Walking through edits to an antibody against a bacterial 1,4-alpha-glucan branching enzyme

The surface this antibody covers is a patch of strands and the loops beside them, where acidic and basic side chains sit close to greasy ones. It belongs to a bacterial 1,4-alpha-glucan branching enzyme, the kind that puts branch points into glycogen, and the sequence used may be one domain of it. The binder is an antibody Fv, a heavy and a light variable domain. Structures and outcomes here are all computed; they reflect predicted interface quality, and no experiment stands behind them.

Target: MRMSSAETTTDHKKIKEWVEARGGTPTKVKGTGDSDEEGILRIDFGEPEDSLEPISWDAFFSVFEESRLAFLHQDKTGDGSTSRFFKFVKRDGQG
Starting binder: VH: EVQLVQSGAEVKKPGASVKVSCKASGYTFTNKYMYWVRQAPGQGLEWIGEIIPNDGGTNFNEKFKSRATLTVDTSTSTAYLELSSLRSEDTAVYYCARYNVEIYWGQGTLVTVSS VL: DIQMTQSPSSLSASVGDRVTITCKASQNVIYELAWFQQKPGKAPKGLIYSAKVLQSGVPSRFSGSGSGTDFTLTISSLQPEDFATYYCQQLDDYPFTFGQGTKVEIK

Predicted structure:
Amino acid sequence: MRMSSAETTTDHKKIKEWVEARGGTPTKVKGTGDSDEEGILRIDFGEPEDSLEPISWDAFFSVFEESRLAFLHQDKTGDGSTSRFFKFVKRDGQG
Amino acid sequence: EVQLVQSGAEVKKPGASVKVSCKASGYTFTNKYMYWVRQAPGQGLEWIGEIIPNDGGTNFNEKFKSRATLTVDTSTSTAYLELSSLRSEDTAVYYCARYNVEIYWGQGTLVTVSS
Amino acid sequence: DIQMTQSPSSLSASVGDRVTITCKASQNVIYELAWFQQKPGKAPKGLIYSAKVLQSGVPSRFSGSGSGTDFTLTISSLQPEDFATYYCQQLDDYPFTFGQGTKVEIK
């Protein structure tokens, strides 16, 4: 599947709604973000991974904004099923 | 604890198809991505594609998209790669890998394509 | 496609040496850069994910660093079991491409 049907957003409400509608929760990769760099954000779509730490949406969006990210997401796959595909991209480029 | 056990080696003739299985254990099968990689003898690693067992969604390396099919059977926690229209250059070890953050690999399945 | 180029393609080293392998991406890789070890006849084994985080059970002599387009795997003191081929992989954008590999051989 290509990204041509995908939409990019920085709207926190849209991101939260998209993620929660698919059963996802905000997380970060354990062992990141504890010294001189930002944590690495992930979304967990189900059973928690031992390598991921659940965080609040407030903490998630704080890192998201500080890192100047955007959320590229696909709502449906090519066959019309609900898609869990997303990707963080930098906000300041052509987009 | 995480284990991916693949089906045995296959010998095929050009033009045939092969279906490689990958049975998962030690985690909740539907919650992790499964991807497939091949390695021709003496060569590097080449990503084939992935499947999301939860909804069956797939993404492919364009090189394989017309010949590769990825499926899952959630009742047996098994993923499958089928590659059709085989040629001698498809001779390789085929691996499944479970991906989310940490990546765990199956033991590999040698597919030999020869006349 | 994001192309991954590893350097060097091979190297010879002695037990106890510090070994550095680099991986250069043709486009920015934001989060998803992994390193793998592969011994002859064996499946790859995960070492590093998210560019710098050690996978469970991997010895602390392995470390990863870098961001953007330039990434490095370091083995601080090479051990006999570390003679292998090492690969990087980006998992940031499809297709999830690998570097061509770096073979680490005994001197």
């Amino acid at each position: 599947m290509r990204m041509s049907s995908a939409e990019t957003t920085t709207d926190h409400k849209k991101i939260k709604e998209w993620v929660e509608a698919r059963g996802g929760t905000p997380t970060k990769v354990k062992g990141t973000g504890d010294s001189d760099e930002e944590g690495i954000l992930r979304i967990d779509f189900g059973e928690p991974e031992d390598s991921l730490e659940p965080i609040s949406w407030d903490a998630f969006f704080s890192v998201f904004e500080e890192s100047r990210l955007a959320f590229l997401h696909q709502d449906k796959t090519g066959d019309g099923s609900t898609s869990r595909f997303f990707k963080f991209v930098k906000r300041d480029g052509q987009g | 604890e995480v284990q991916l056990v693949q089906s045995g080696a296959e010998v095929k003739k050009p033009g045939a198809s092969v279906k490689v299985s990958c049975k998962a254990s030690g985690y909740t099968f539907t919650n992790k991505y499964m991807y497939w990689v091949r390695q021709a003898p003496g060569q590097g690693l080449e990503w084939i594609g992935e499947i999301i067992p939860n909804d069956g969604g797939t993404n492919f390396n364009e090189k394989f998209k017309s010949r590769a099919t990825l499926t899952v059977d959630t009742s047996t926690s098994t993923a499958y790669l089928e590659l059709s229209s085989l040629r001698s250059e498809d001779t390789a070890v085929y691996y499944c890998a479970r991906y989310n953050v940490e990546i765990y690999w199956g033991q590999g399945t040698l597919v030999t394509v020869s006349s | 496609d994001i192309q991954m180029t590893q350097s060097p393609s091979s190297l010879s080293a002695s037990v106890g040496d510090r070994v550095t392998i680099t991986c250069k991406a043709s486009q920015n890789v934001i989060y998803e850069l992994a390193w793998f070890q592969q011994k002859p006849g064996k499946a790859p084994k995960g070492l590093i994910y998210s560019a710098k985080v050690l996978q469970s059970g991997v010895p602390s002599r392995f470390s990863g660093s870098g961001s953007g387009t330039d990434f490095t795997l370091t083995i601080s003191s090479l051990q006999p079991e570390d003679f292998a081929t090492y690969y990087c992989q980006q998992l940031d954008d499809y297709p999830f491409t690998f570097g061509q590999g770096t073979k680490v051989e005994i001197k």

Numbering runs sequentially along each chain. Binder residues carry H: or L:, and target residues are labelled as the target's. In the starting model, H:K32 and H:R98 formed salt bridges with target E49, while H:V101 packed on target E49, S51 and L52. On the light chain, L:E32 paired with target R42, L:K52 with target E37 and L:D93 with target K87. L:I30 lay on target V89, and L:Y94 on target F85.

The first mutant combined H:E102I (CDR-H3) with L:E32F (CDR-L1). Against the target, this variant was predicted to perform worse than the parent. H:E102 had only grazed target E49 and S51, but L:E32 held a salt bridge with target R42. Phenylalanine has no charge to offer that arginine, a likely part of the loss. The model gave no reliable placement for the mutant, so its new contacts are unknown. The parent stayed.

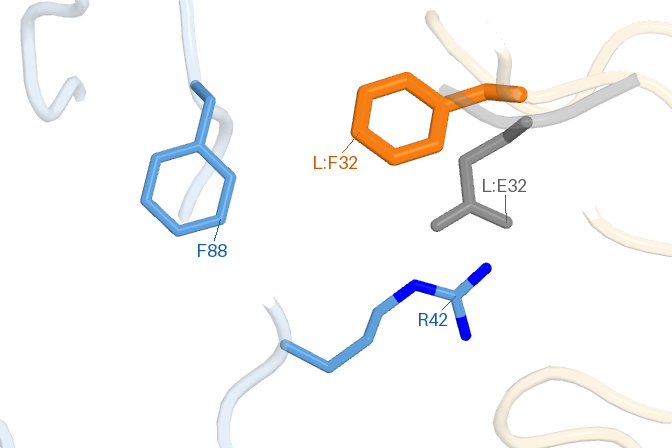
Close-up of L:E32F, old side chain gray, new one orange and target residues R42 and F88 blue. Dashes in these pictures mark polar contacts in a single prediction; the text goes by what most predictions agree on, which may be fewer bonds.

Next came H:N59T (CDR-H2) with L:S50D (CDR-L2). Once both were introduced, the binder became a weaker one by prediction. H:N59 had no steady contact to lose, while L:S50 hydrogen-bonded to target R42. An aspartate near an arginine looks sensible on charge, so the contacts don't explain this result, and the mutant's pose was too uncertain to help. The parent was kept.

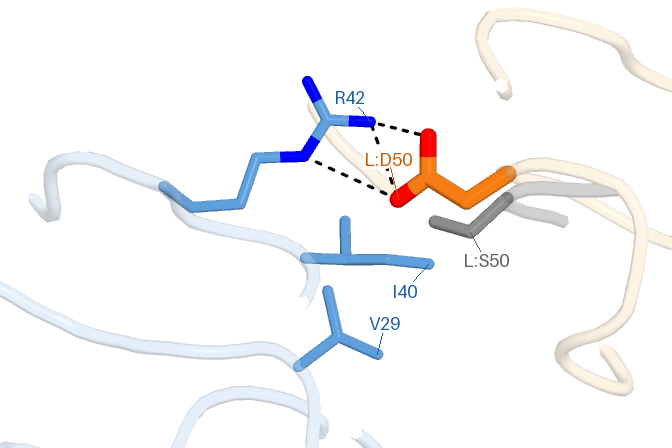
Close-up of L:S50D with target residues V29, I40 and R42.

L:V53K, in CDR-L2, was tested alone. If you made this edit in the parent, predicted binding to the target went down. Valine lightly touched target V29, K30 and T32. Lysine puts a positive charge near target K30, which probably repels it, though no dependable pose was available to confirm that. Valine stayed.

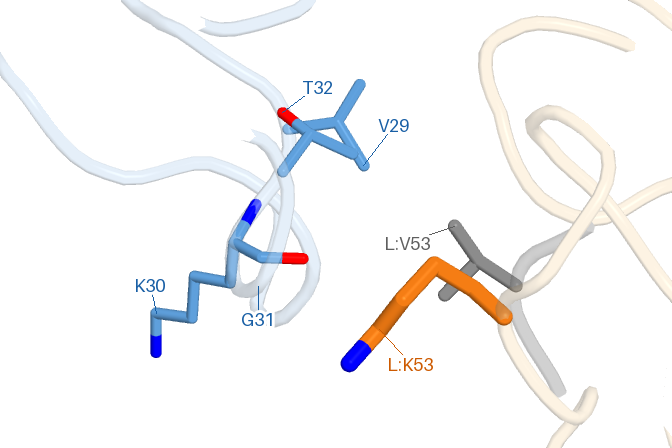
Close-up of L:V53K with target residues V29, K30, G31 and T32.

The following mutant paired H:N54S (CDR-H2) with H:V101Y (CDR-H3). Introduced into this binder, the pair was a predicted setback for binding. H:N54 only brushed target R84, whereas H:V101 was packed against target E49, S51 and L52. Tyrosine is much larger than valine and may have been too big for that spot, but the pose was unclear and the edits weren't separated. Neither was carried forward.

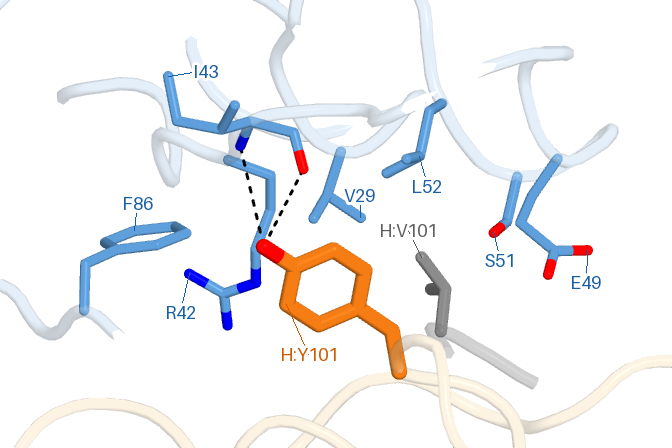
Close-up of H:V101Y with target residues V29, R42, I43, E49, S51, L52 and F86.

Then L:S50R (CDR-L2) and L:Y94S (CDR-L3) went in together. The two light-chain edits were predicted to leave binding about as it was, but in a different pose. L:R50 now formed salt bridges with target D34 and E53, despite sitting near the like-charged target K28. L:S94 lost the packing that tyrosine had on target F85. New charge pairs may have offset what the shift gave up. With no gain, the parent remained.

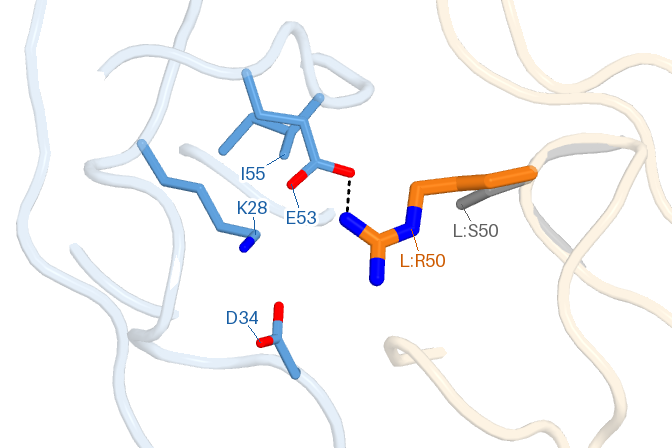
Close-up of L:S50R with target residues K28, D34, E53 and I55.

H:K32R (CDR-H1) was combined with H:E102L (CDR-H3). Under these edits, predicted affinity for the target went down. H:K32 had a salt bridge with target E49, and H:E102 lightly touched target E49 and S51. Arginine keeps lysine's positive charge, so charge alone can't account for the drop, and the model couldn't settle on a pose for the mutant. The parent kept both original residues.

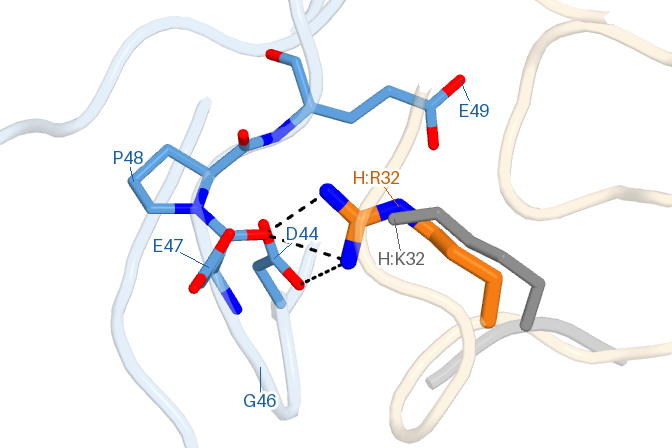
Close-up of H:K32R with target residues D44, G46, E47, P48 and E49.

H:V101A (CDR-H3) came with L:D92Q (CDR-L3). Against the target, this variant was predicted to perform better than the parent. H:A101 kept its packing on target L52 but lost target E49 and S51. L:D92 had barely reached target K87; L:Q92 made a backbone hydrogen bond to K87 and a side-chain one to the backbone of target F88. H:K32 also gained a salt bridge with target D44. The added polar contacts plausibly helped, though the two edits can't be credited separately. Both became part of the parent.

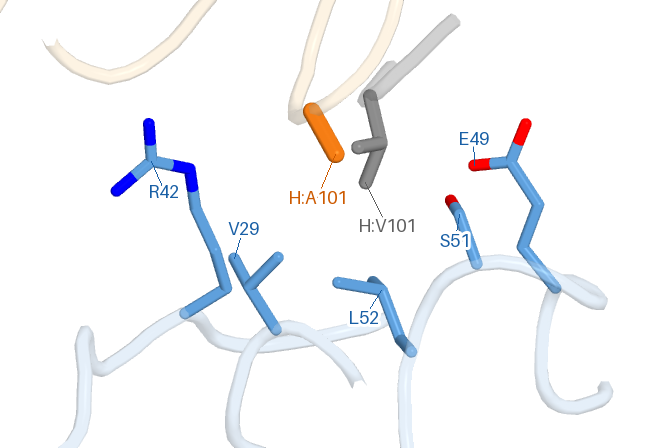
Close-up of H:V101A with target residues V29, R42, E49, S51 and L52.

With that parent, H:N54Q and H:D55N changed two neighbours in CDR-H2. Once they were introduced, the binder became a weaker one by prediction. H:N54 had hydrogen-bonded to target R84 and packed on it; glutamine kept only the packing. H:D55 had packed on target T77 and S83 and bonded to the backbone of R84; asparagine held T77 and switched to the backbone of target T82. Losing a negative charge near R84 may have hurt. The parent was unchanged.

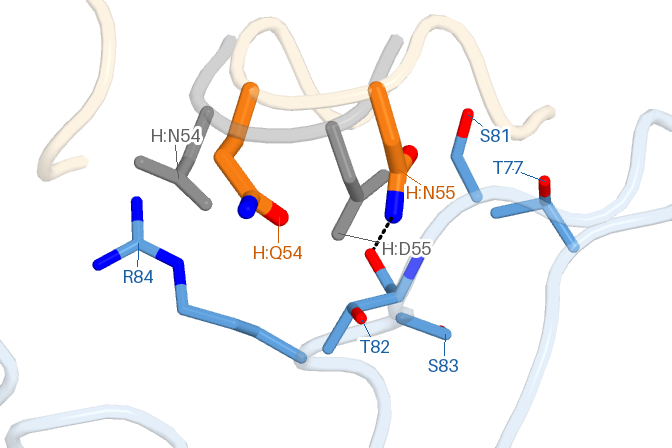
Close-up of H:D55N and H:N54Q with target residues T77, S81, T82, S83 and R84.

H:D55G tested that CDR-H2 position alone. If you made this edit, predicted binding to the target went down. Glycine has no side chain to replace aspartate's contacts with target T77, S83 and R84, and it only grazed target S81. H:N54 lost its hydrogen bond to R84 as well. L:Y31 gained one to the backbone of target L41, apparently not enough to compensate. Aspartate stayed.

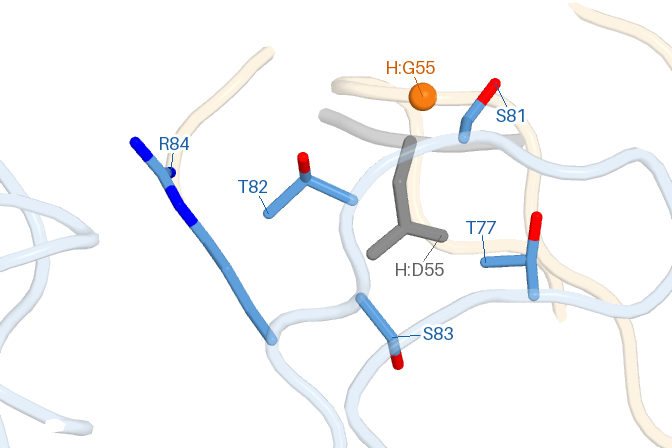
Close-up of H:D55G with target residues T77, S81, T82, S83 and R84.

The next pair was H:N54A (CDR-H2) and L:Y49P (light-chain framework). Introduced into this binder, it was a predicted improvement for binding. H:A54 still packed on target R84 but lost asparagine's hydrogen bond. L:P49 gave up tyrosine's packing on target V29 and just touched target R42, while L:S50 lost its bond to R42. In return, the backbone of H:A101 bonded to target E49, and L:Y31 to the backbone of target L41. That trade doesn't plainly explain the gain. Both edits were carried forward.

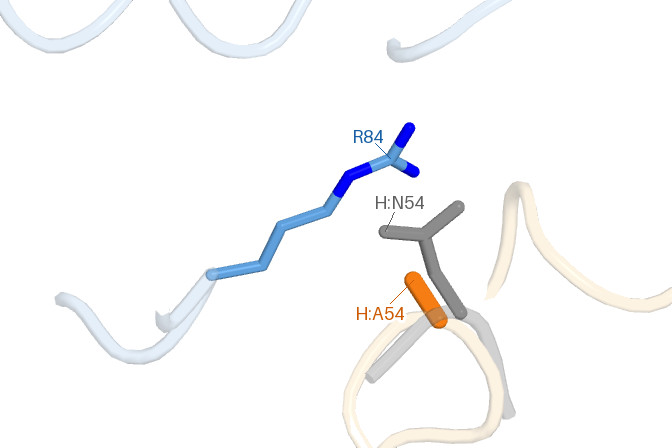
Close-up of H:N54A with target residue R84.

H:E102Y (CDR-H3) was then joined to L:I30F (CDR-L1). These two aromatic edits were predicted to weaken binding to the target by a large margin. H:E102 had packed on target S51, and L:I30 on target V89 and K90. Both replacements are bulky rings and may not have fitted, but the mutant had no trustworthy pose and the damage can't be assigned to either one. The parent stood.

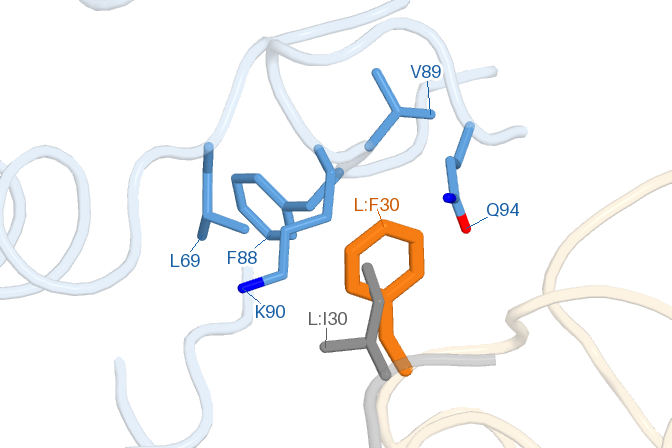
Close-up of L:I30F with target residues L69, F88, V89, K90 and Q94.

H:N31Y (CDR-H1) and L:Y94W (CDR-L3) followed. Under these edits, predicted affinity for the target went down. H:N31 had packed on target F45 and bonded to its backbone; tyrosine lost that bond but spread over F45, G46 and E47. L:W94 kept target F85 and added M3 while losing K87. L:D93 even gained a salt bridge with K87. More aromatic contact didn't bring a better prediction, and the contacts don't show why. The parent kept asparagine and tyrosine.

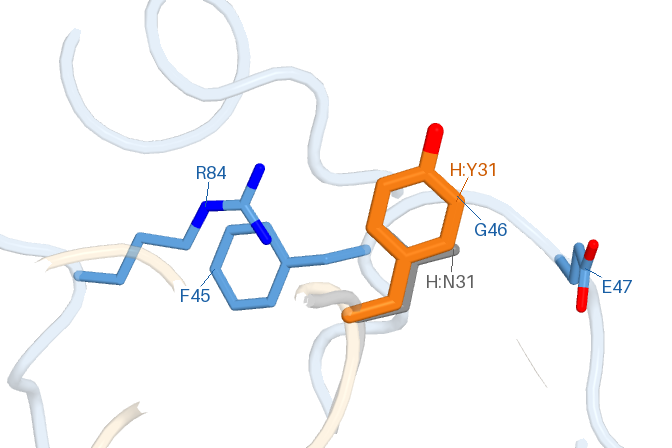
Close-up of H:N31Y with target residues F45, G46, E47 and R84.

H:T58M and L:V53I, in CDR-H2 and CDR-L2, were tried together. Against the target, this variant was predicted to perform worse than the parent. H:T58 had no steady contact, and methionine only skimmed target M1 and R2. L:I53 kept valine's packing on target V29 and added T32, and L:D93 gained a salt bridge with target K87. On contacts alone this looks harmless, so the drop is unexplained. Neither edit was kept.

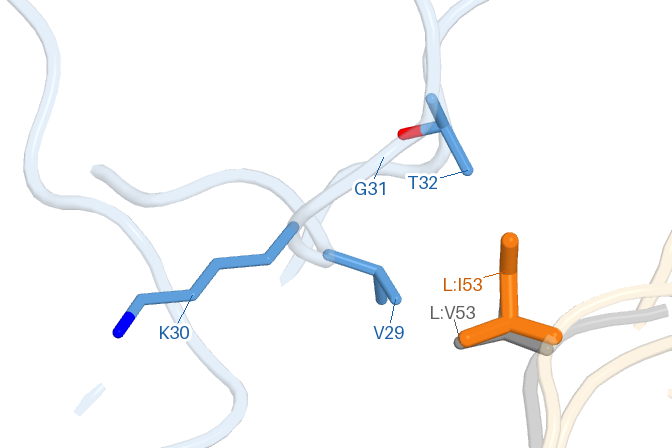
Close-up of L:V53I with target residues V29, K30, G31 and T32.

H:D55S (CDR-H2) went in with H:R98H (CDR-H3). Once both were introduced, the binder became a far weaker one by prediction. H:D55 had contacted target T77, S83 and the backbone of R84, and H:R98 held a salt bridge with target E49. Serine has no charge, and histidine is a less dependable positive partner than arginine, so both contacts may have suffered. The pose was too uncertain to check. The parent held.

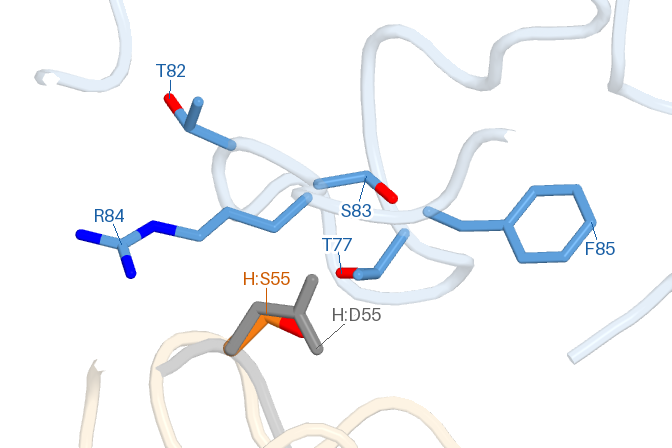
Close-up of H:D55S with target residues T77, T82, S83, R84 and F85.

H:N31D (CDR-H1) was paired with L:I30L (CDR-L1). If you made these edits, predicted binding to the target went up. H:D31 still packed on target F45 but lost the bond to its backbone. L:L30 kept target K90 and let go of V89. Elsewhere, H:N100 bonded to target D44, and L:Y31 bonded to and packed on target E38, giving up its bond to L41. Those new polar contacts may be what paid off, but neither edit can claim the gain. Both joined the parent.

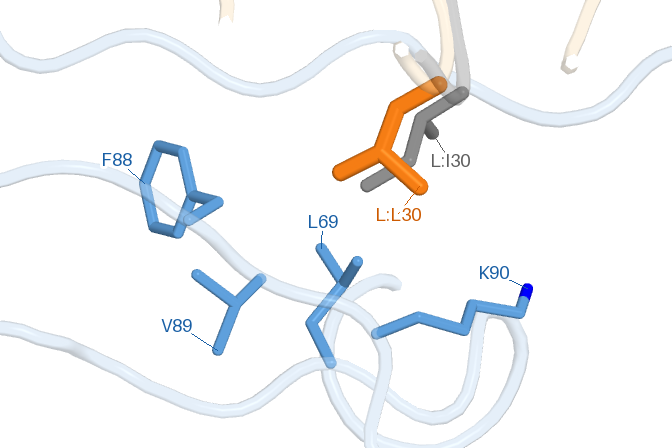
Close-up of L:I30L with target residues L69, F88, V89 and K90.

H:T30H, in CDR-H1, was a single edit. Introduced into this binder, it was a predicted setback for binding. The backbone of H:T30 had bonded to target R84; with histidine there, that became a bare touch. H:D31 gained a salt bridge with R84, but H:K32 lost its own with target E49 and H:I52 came off target F85. The larger histidine probably disturbed its neighbours. Threonine stayed.

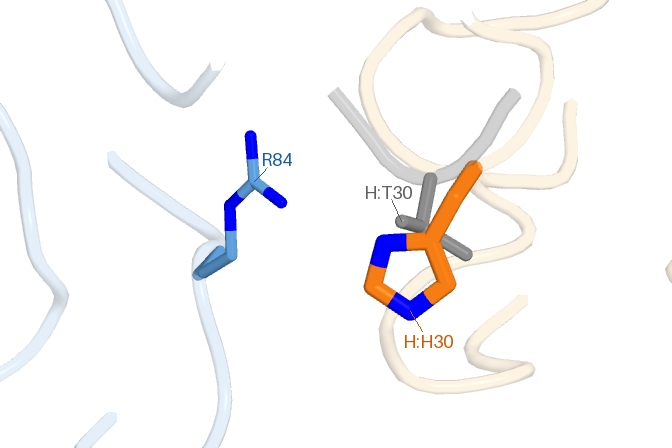
Close-up of H:T30H with target residue R84.

H:I52D, in CDR-H2, was also made alone. This single heavy-chain edit was predicted to strengthen binding to the target. Isoleucine had packed on target R2, R84 and F85. Aspartate kept F85 and formed a salt bridge with R84, a natural match of opposite charges and the likely reason for the gain. H:D31 also bonded to the backbone of target E47, while H:D55 lost its packing on T77 and S83. H:D52 entered the parent.

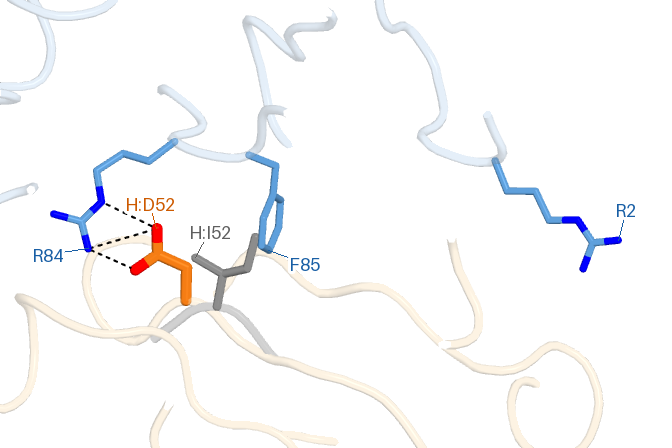
Close-up of H:I52D with target residues R2, R84 and F85.

The last mutant brought H:E102Y (CDR-H3) back, now with L:K52F (CDR-L2). Under these edits, predicted affinity for the target went down by a large margin. H:Y102 kept its packing on target S51 but lost the backbone bond to E49. L:K52 had a salt bridge with target E37 and packed on E37 and I40; phenylalanine reached T32 and I40 but can't pair with that acid, a likely part of the loss. H:Y33, H:E50 and H:D52 also came away from target F85. The parent was not replaced.

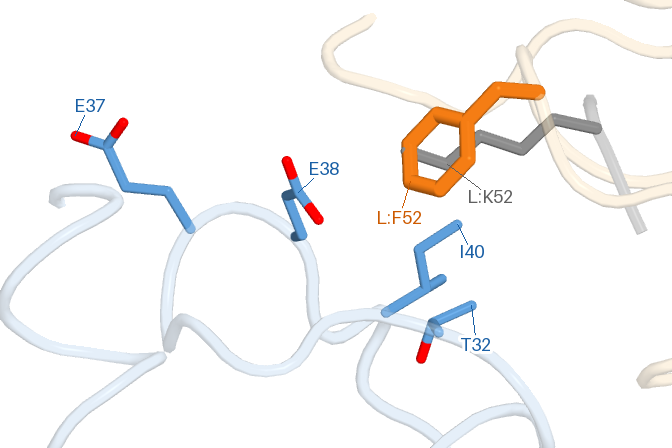
Close-up of L:K52F with target residues T32, E37, E38 and I40.

That leaves the H:I52D mutant as the best design overall. It also carries H:V101A, L:D92Q, H:N54A, L:Y49P, H:N31D and L:I30L, and is predicted to bind far better than the starting binder.

Final binder: VH: EVQLVQSGAEVKKPGASVKVSCKASGYTFTDKYMYWVRQAPGQGLEWIGEIDPADGGTNFNEKFKSRATLTVDTSTSTAYLELSSLRSEDTAVYYCARYNAEIYWGQGTLVTVSS VL: DIQMTQSPSSLSASVGDRVTITCKASQNVLYELAWFQQKPGKAPKGLIPSAKVLQSGVPSRFSGSGSGTDFTLTISSLQPEDFATYYCQQLQDYPFTFGQGTKVEIK

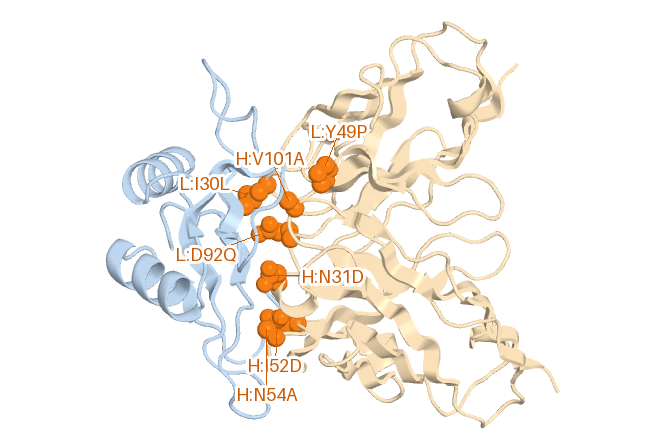
The whole final complex, target pale blue and binder pale orange, with side chains that differ from the start as orange spheres.

So what does this target want? The predictions favor matching its charges. Target R84 is best served by an acid at H:52, the clearest gain here because that edit was made alone. Keep aspartate at H:55 too: glycine alone hurt, and asparagine and serine both appeared in losing pairs, even though the final pose relies less on its contacts. Target D44 and E49 call for positive side chains at H:32 and H:98, E37 for lysine at L:52, and R42 for glutamate at L:32.

Size matters as well, with less certainty. Small alanine at H:101, over target L52, and at H:54, by R84, came in winning pairs, while tyrosine at H:101 and glutamine or serine at H:54 came in losing ones. At H:31, aspartate came in a winning pair and tyrosine in a losing one; at L:30, leucine did better than phenylalanine in the same paired sense. Glutamine at L:92 suits the strand edge at target K87 and F88, where it can hydrogen-bond.

Avoid lysine at L:53 and histidine at H:30, both of which hurt alone. Be wary of replacing H:E102: isoleucine, leucine and tyrosine all turned up in losing pairs, though none was tested by itself. And don't count on extra aromatic bulk or a longer contact list to improve the prediction; here, neither was enough.